Engineer: What is the target?

Analyst: The C-terminal domain of a putative gp53-like tail fiber protein from Enterobacteriaceae. The site is mostly beta strands, with some adjoining loop residues.

Engineer: The target sequence is: MSFFELSGIGTDNLIAKFPNGLIIQVFRRSFVNSATVAVPVITPTTYPTPFPSGLWGVFATKSTYAQVSMSCESATSTGFNIVTVLNTGAGGAATASSAYFIALGY

Our starting binder, a nanobody, is: DVQLVESGGGLVQAGGSLGLSCAASGTIISGNEVGWYRQAPGKQREMVATSLDNGGLVYADSAKGRFTISRDNAKNTVYLQMNSLKPEDTAVYYCNYWRDGRDVPEADYWGQGTQVTVSS

A model of the two together, with the target as the first chain:
Amino acid sequence: MSFFELSGIGTDNLIAKFPNGLIIQVFRRSFVNSATVAVPVITPTTYPTPFPSGLWGVFATKSTYAQVSMSCESATSTGFNIVTVLNTGAGGAATASSAYFIALGY
Amino acid sequence: DVQLVESGGGLVQAGGSLGLSCAASGTIISGNEVGWYRQAPGKQREMVATSLDNGGLVYADSAKGRFTISRDNAKNTVYLQMNSLKPEDTAVYYCNYWRDGRDVPEADYWGQGTQVTVSS
């Protein structure tokens, strides 16, 4: 007897649904890095599936050394904004990044 | 080897429109991020518009409502339609392709740019 439903194995969009109503989603997304110091760039994105009742939180950490700050902002039950801000004008920063995200809700 | 070739630049009056295109070779833009950047003399290069593989579009505030990025994956080409042009849109416009660093190092590829000049 499976204690949870799991879909998306082997893809960038993993969904785990638990009997108690908890939903955990693990997904990979790319996003645009800010190219102008102190000017944010917003990449809107969505969860693999909307949370039917509500979102608790969405988390990630950027694994690259690129000199942008990254945050998950304005989250709703359907998606959120990935926001980057360039910290310094030094050259060599990538135009985009990728990260794995984990979102929890119900 | 990845090559990006921009075309469509030129001189246009304020309030006018101009369409840019960027043909890619040596890679397939399907499944990858492609976009348009611009740089005016004495200014930092700035993002204008980016087309994400998942169907998402990202625009700089200065471009929203006036510029439209689109792509044709079958032709391996990305487009930028620019409407309601202003003198401050004058810049060299660059096509960009970003390679995700999954199993190989991430990299950015750039075209040589096309000049857009908007006269008042």

Analyst: Numbering runs sequentially along each chain, not by an antibody scheme. All structures and effects here come from computed predictions, not measurements. Each mutant carries swaps in the binder and is compared with the template, the best design so far.

Engineer: R102 in CDR3 forms a salt bridge with target D12, hydrogen-bonds to target Y100 and lies against target R28 despite their like charge. Does R102F cost us anything in binding?

Analyst: Yes, a large loss is predicted, so the template stays. No reliable pose emerges, but phenylalanine cannot supply either polar link, which may be why.

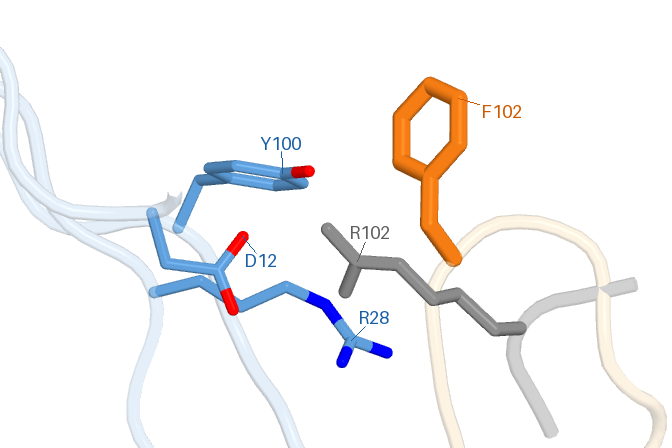
R102F laid onto the earlier pose near target D12, R28 and Y100, with the old side chain gray, the new one orange and target residues blue. Dashes in these pictures mark polar contacts in a single prediction; the discussion ignores those that don't recur across predictions.

Engineer: V58 in CDR2 rests on target V32 and T43. Any binding penalty from V58Y?

Analyst: Yes, a heavy predicted penalty, and we keep valine. The binder's placement becomes uncertain; perhaps the ring is too bulky here.

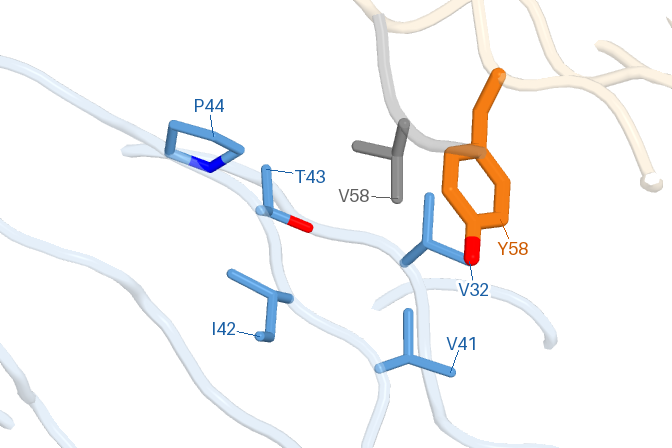
V58Y with target V32 and V41 through P44.

Engineer: N54 in CDR2 only grazes target R29. Would N54Y likely compromise the binder's hold?

Analyst: Unlikely; the modelled hold tightens, making this the template. Y54 lies against target R29 and S30 and hydrogen-bonds to the S30 backbone. The larger side chain probably reaches surface that asparagine leaves unused.

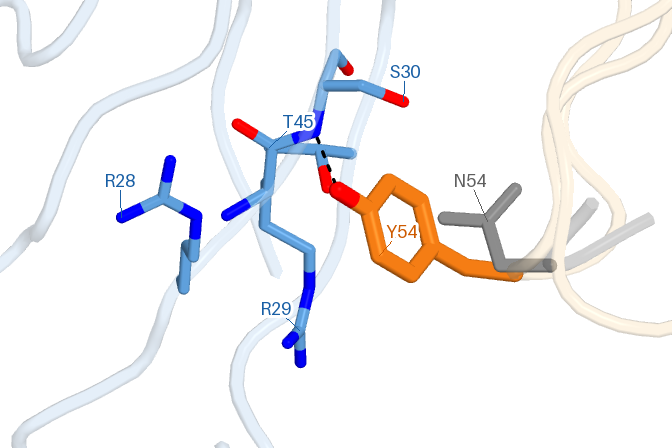
N54Y with target R28, R29, S30 and T45.

Engineer: Neither G56 in CDR2 nor V104 in CDR3 has a lasting target contact. Do G56Q and V104G together cost us binding?

Analyst: No, they gain predicted binding, and both carry forward. Q56 touches and hydrogen-bonds to target T45, while G104 makes no steady contact. Binder Y54 trades its S30 backbone bond for packing and a hydrogen bond with target N13. Neither swap can take the credit alone.

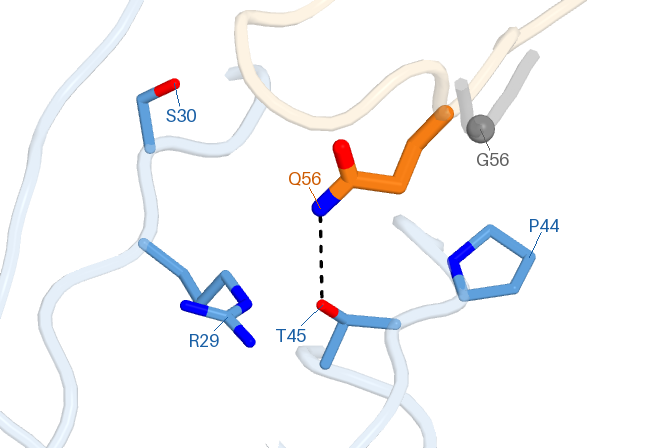
G56Q with target R29, S30, P44 and T45.

Engineer: L52 in CDR2 covers target S30, F31, V32 and T43, and W98 in CDR3 covers target A96 and S97. Any penalty from L52V with W98F?

Analyst: Yes, a large computed one, so the pair is dropped. V52 keeps only T43, and F98 only A96. Shrinking both may uncover too much surface, though this mutant cannot apportion the blame.

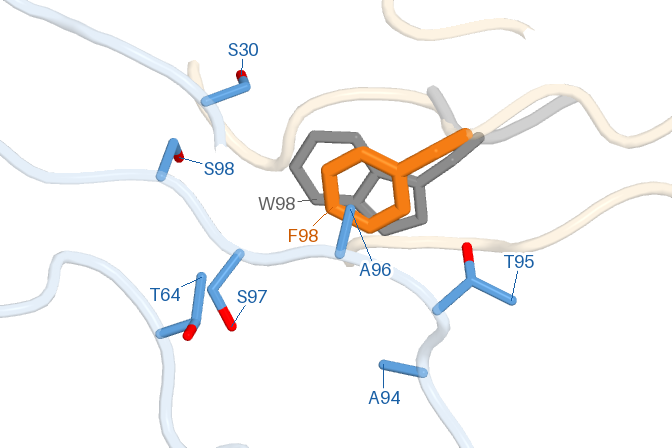
W98F with target S30, T64 and A94 through S98.

Engineer: Q56 has that hydrogen bond and packing with target T45. Would Q56W compromise the hold?

Analyst: Yes, severely in the prediction; the template stands. W56 meets target T45 and T46 without the hydrogen bond. Although contacts form elsewhere, binder L52 leaves target S30 and F31, and Y54 loses its N13 bond. The bulky ring may displace CDR2.

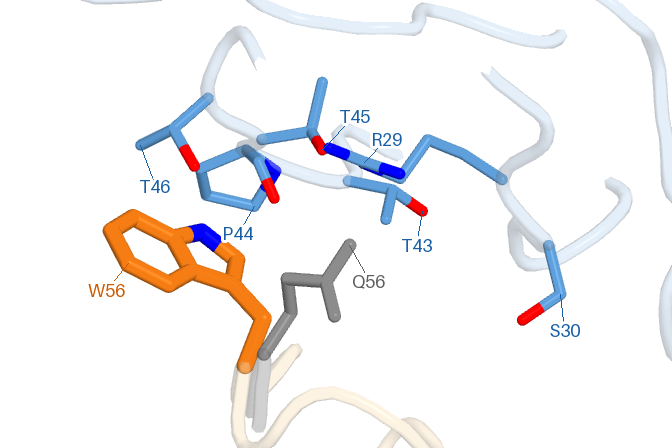
Q56W with target R29, S30 and T43 through T46.

Engineer: R102 pairs with target D12 and leans on R28, while E106, also in CDR3, touches target T64. Does R102E with E106I cost us anything?

Analyst: Yes, much predicted binding is lost, and neither is kept. E102 just brushes R28, I106 has no steady partner, and binder Y37, L52 and D53 each lose contact. Putting a negative charge near D12 plausibly contributes.

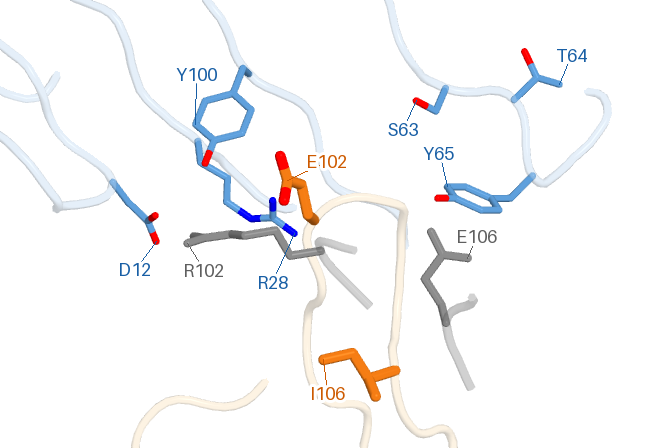
R102E and E106I with target D12, R28, S63, T64, Y65 and Y100.

Engineer: E33 in CDR1 skims target A96, and Q56 bonds to target T45. In CDR3, G101 has no steady contact and P105 skims target Y65. Any penalty from combining E33T, Q56G, G101S and P105G?

Analyst: None; it's a predicted bonus, and all enter the template. T33 grazes target S30, S101 grazes target R28, and neither new glycine holds a contact. Binder M47 gains target V32, W98 gains S30, and E106 leaves T64 to hydrogen-bond with Y65, while Y54 loses N13. The loops may settle better, but no swap is isolated. The T45 bond is evidently dispensable here.

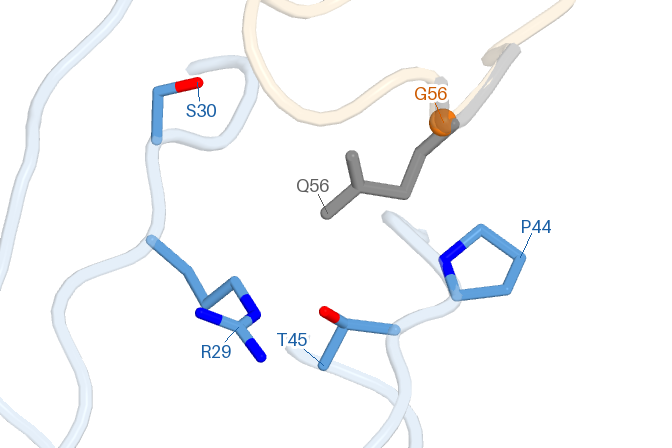
Q56G with target R29, S30, P44 and T45.

Engineer: R102 still bridges to target D12 beside R28. Would R102D compromise the hold?

Analyst: Yes, the modelled hold weakens, so arginine stays. D102 finds no steady partner, and binder E106 slips from target Y65 to T64. A new salt bridge between binder D53 and target R28 apparently fails to make up for losing D12.

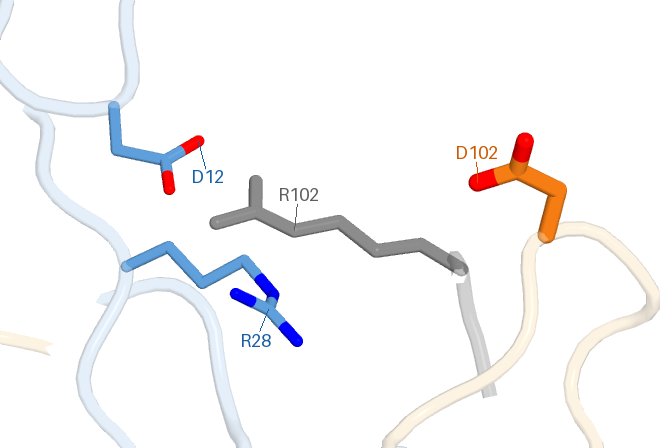
R102D with target D12 and R28.

Engineer: Y54 lies on target R29, and E106 touches and hydrogen-bonds to target Y65. Do Y54E and E106V together cost us binding?

Analyst: Yes, the predicted loss is large, and we keep the template. E54 still touches R29 and binder R102 regains its bond to target Y100, but V106 loses Y65. Either the missing ring or the missing carboxylate could matter.

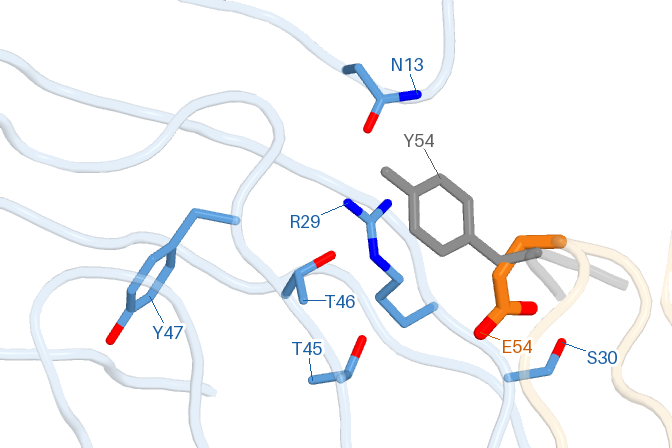
Y54E with target N13, R29, S30, T45, T46 and Y47.

Engineer: In CDR2, T50 touches target V32, L52 touches S30 and F31, and D53 hydrogen-bonds to S30. In CDR3, D108 rests on target T95, bonding to its side chain and backbone. Any penalty from T50I, L52I, D53L and D108E together?

Analyst: Yes, a steep computed penalty; none carries forward. There is no dependable pose to read, so the cause stays open, though both aspartates' hydrogen bonds are put at risk.

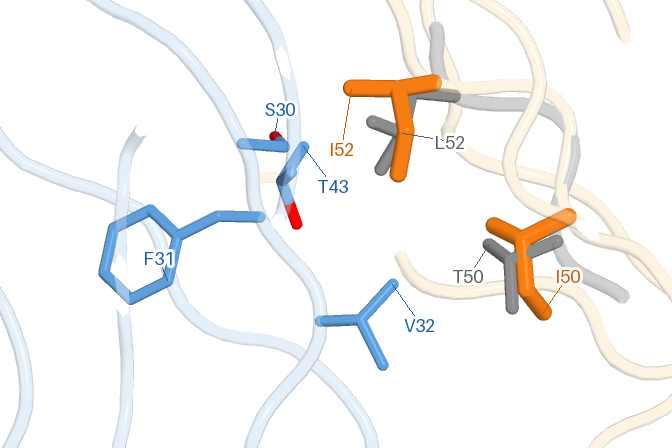
L52I and T50I with target S30, F31, V32 and T43.

Engineer: Back to R102, with its contacts to target D12 and R28. Would R102E alone compromise the hold?

Analyst: Yes, a weaker hold is expected, leaving the template unchanged. E102 has no lasting contact, and binder E106 loses its bond to target Y65. Every replacement tried here removes the positive charge, suggesting that pairing with D12 outweighs any repulsion from R28.

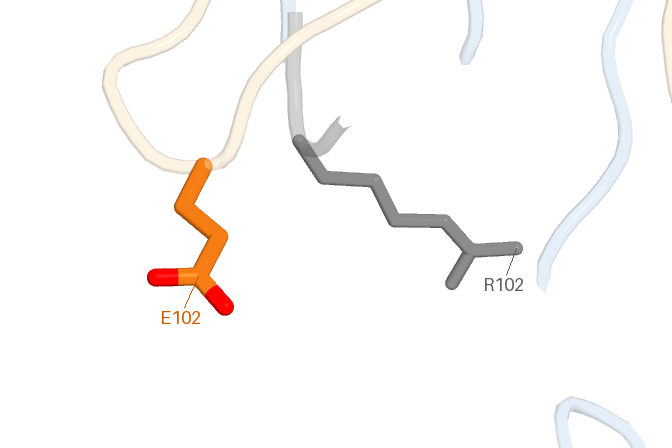
R102E, with the old binder laid onto the new pose and no target residue near enough to draw.

Engineer: L57 in CDR2 lightly brushes target P44. Does L57P cost us anything?

Analyst: No cost; predicted binding roughly holds, but without a gain the template stays. P57 has no steady contact and binder M47 leaves target V32, so those contacts probably contribute little.

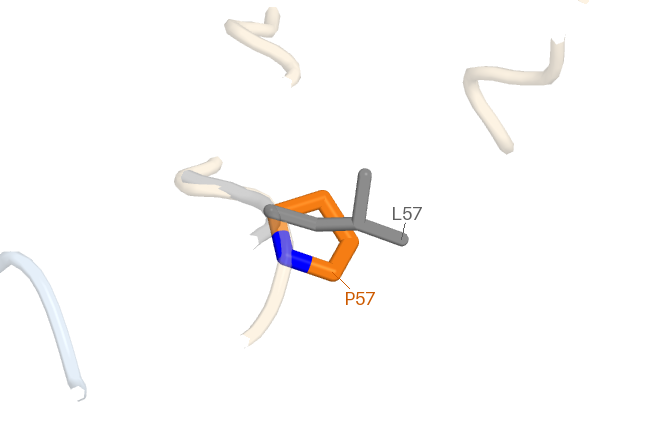
L57P, with no target residue near enough to draw.

Engineer: D108 grips target T95 through packing and hydrogen bonds to its side chain and backbone. Any penalty from D108S?

Analyst: Yes, a large predicted penalty, so aspartate remains. S108 hardly reaches T95, binder W98 loses target S30, and E106 loses Y65. Serine seems too short to make the bonds that steady CDR3.

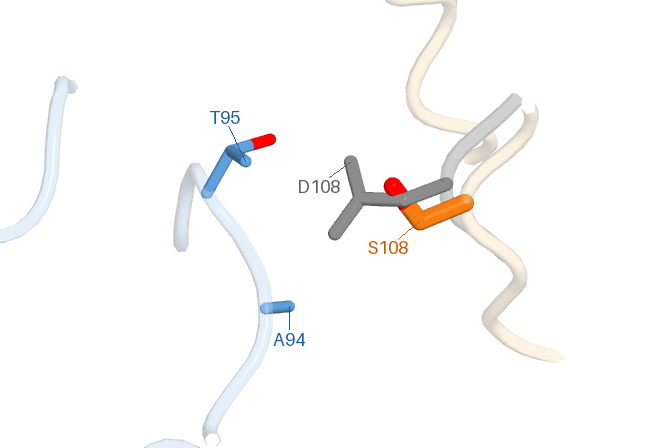
D108S with target A94 and T95.

Engineer: L52 now sits on target S30 and F31. Would L52V alone compromise the hold?

Analyst: Unlikely; the computed hold tightens, and this becomes the template. V52 touches target S30 and T43. Binder D53 gains packing with target R29 and S30 and a bond to the S30 backbone, although M47 loses V32 and W98 loses S30. Valine may let CDR2 sit closer. Its earlier loss alongside W98F could therefore reflect that partner or the different template.

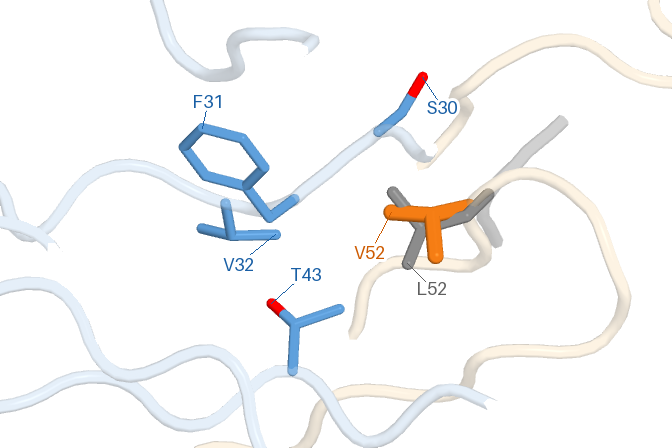
L52V with target S30, F31, V32 and T43.

Engineer: V52 touches target S30 and T43. Y54 now hydrogen-bonds to target D12 and N13, lying against both and R29. D103 in CDR3 has no steady contact, and D108 grips target T95. Do V52L, Y54D, D103Y and D108Y together cost us binding?

Analyst: Yes, predicted binding falls sharply, and all are discarded. L52 returns to S30 and F31, D54 and Y103 lack steady contacts, and Y108 shifts to target A93 and A94. Binder D53 also loses its recent gains. Several likely anchors go at once, so none can be singled out.

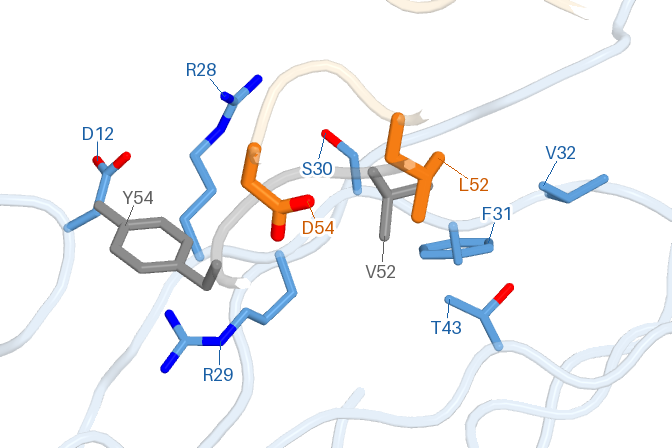
V52L and Y54D with target D12, R28 through V32, and T43.

Engineer: W98 covers target A96 and S97 and hydrogen-bonds to the A96 backbone. Any penalty from W98Q?

Analyst: Yes, a predicted penalty, so tryptophan stays. Q98 keeps both A96 interactions but loses S97. Despite new contacts elsewhere, binder D100 loses its bond to target S98, and E106 moves from Y65 to T64. The broad ring probably matters beyond its hydrogen bond.

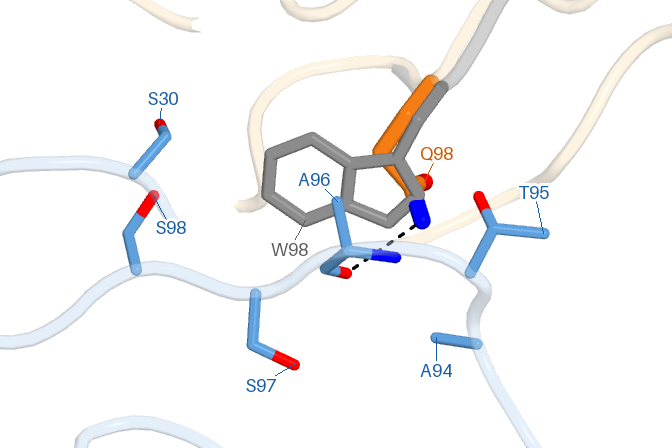
W98Q with target S30 and A94 through S98.

Engineer: Which design is best overall?

Analyst: The one carrying E33T, L52V, N54Y, G101S, V104G and P105G. Its predicted binding is far better than the start's, with a confidently modelled interface.

Its sequence is: DVQLVESGGGLVQAGGSLGLSCAASGTIISGNTVGWYRQAPGKQREMVATSVDYGGLVYADSAKGRFTISRDNAKNTVYLQMNSLKPEDTAVYYCNYWRDSRDGGEADYWGQGTQVTVSS

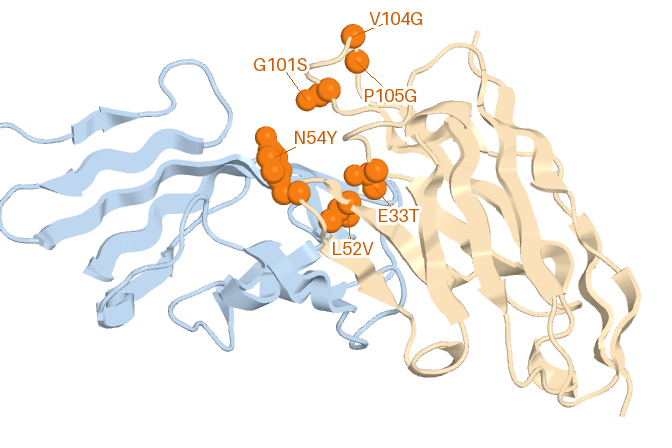
The whole final complex, with the target pale blue, the binder pale orange and side chains that differ from the start as orange spheres.

Engineer: So what does this target want from a binder?

Analyst: In CDR3, the predictions favor arginine at 102 facing target D12, tryptophan at 98 over target A96 and S97, and aspartate at 108 bonding to target T95. Binder Y37, N96 and W110 also meet T95, D100 pairs with target R28, and E106 bonds to target Y65, though none of these is changed alone.

In CDR2, they favor compact valines at 52 and 58 against target S30, V32 and T43, and tyrosine at 54 reaching target D12, N13 and R29, with binder D53 bonding to target S30. They argue against bulky rings at binder 56 or 58, losing the positive charge at 102, and shrinking 98 or 108.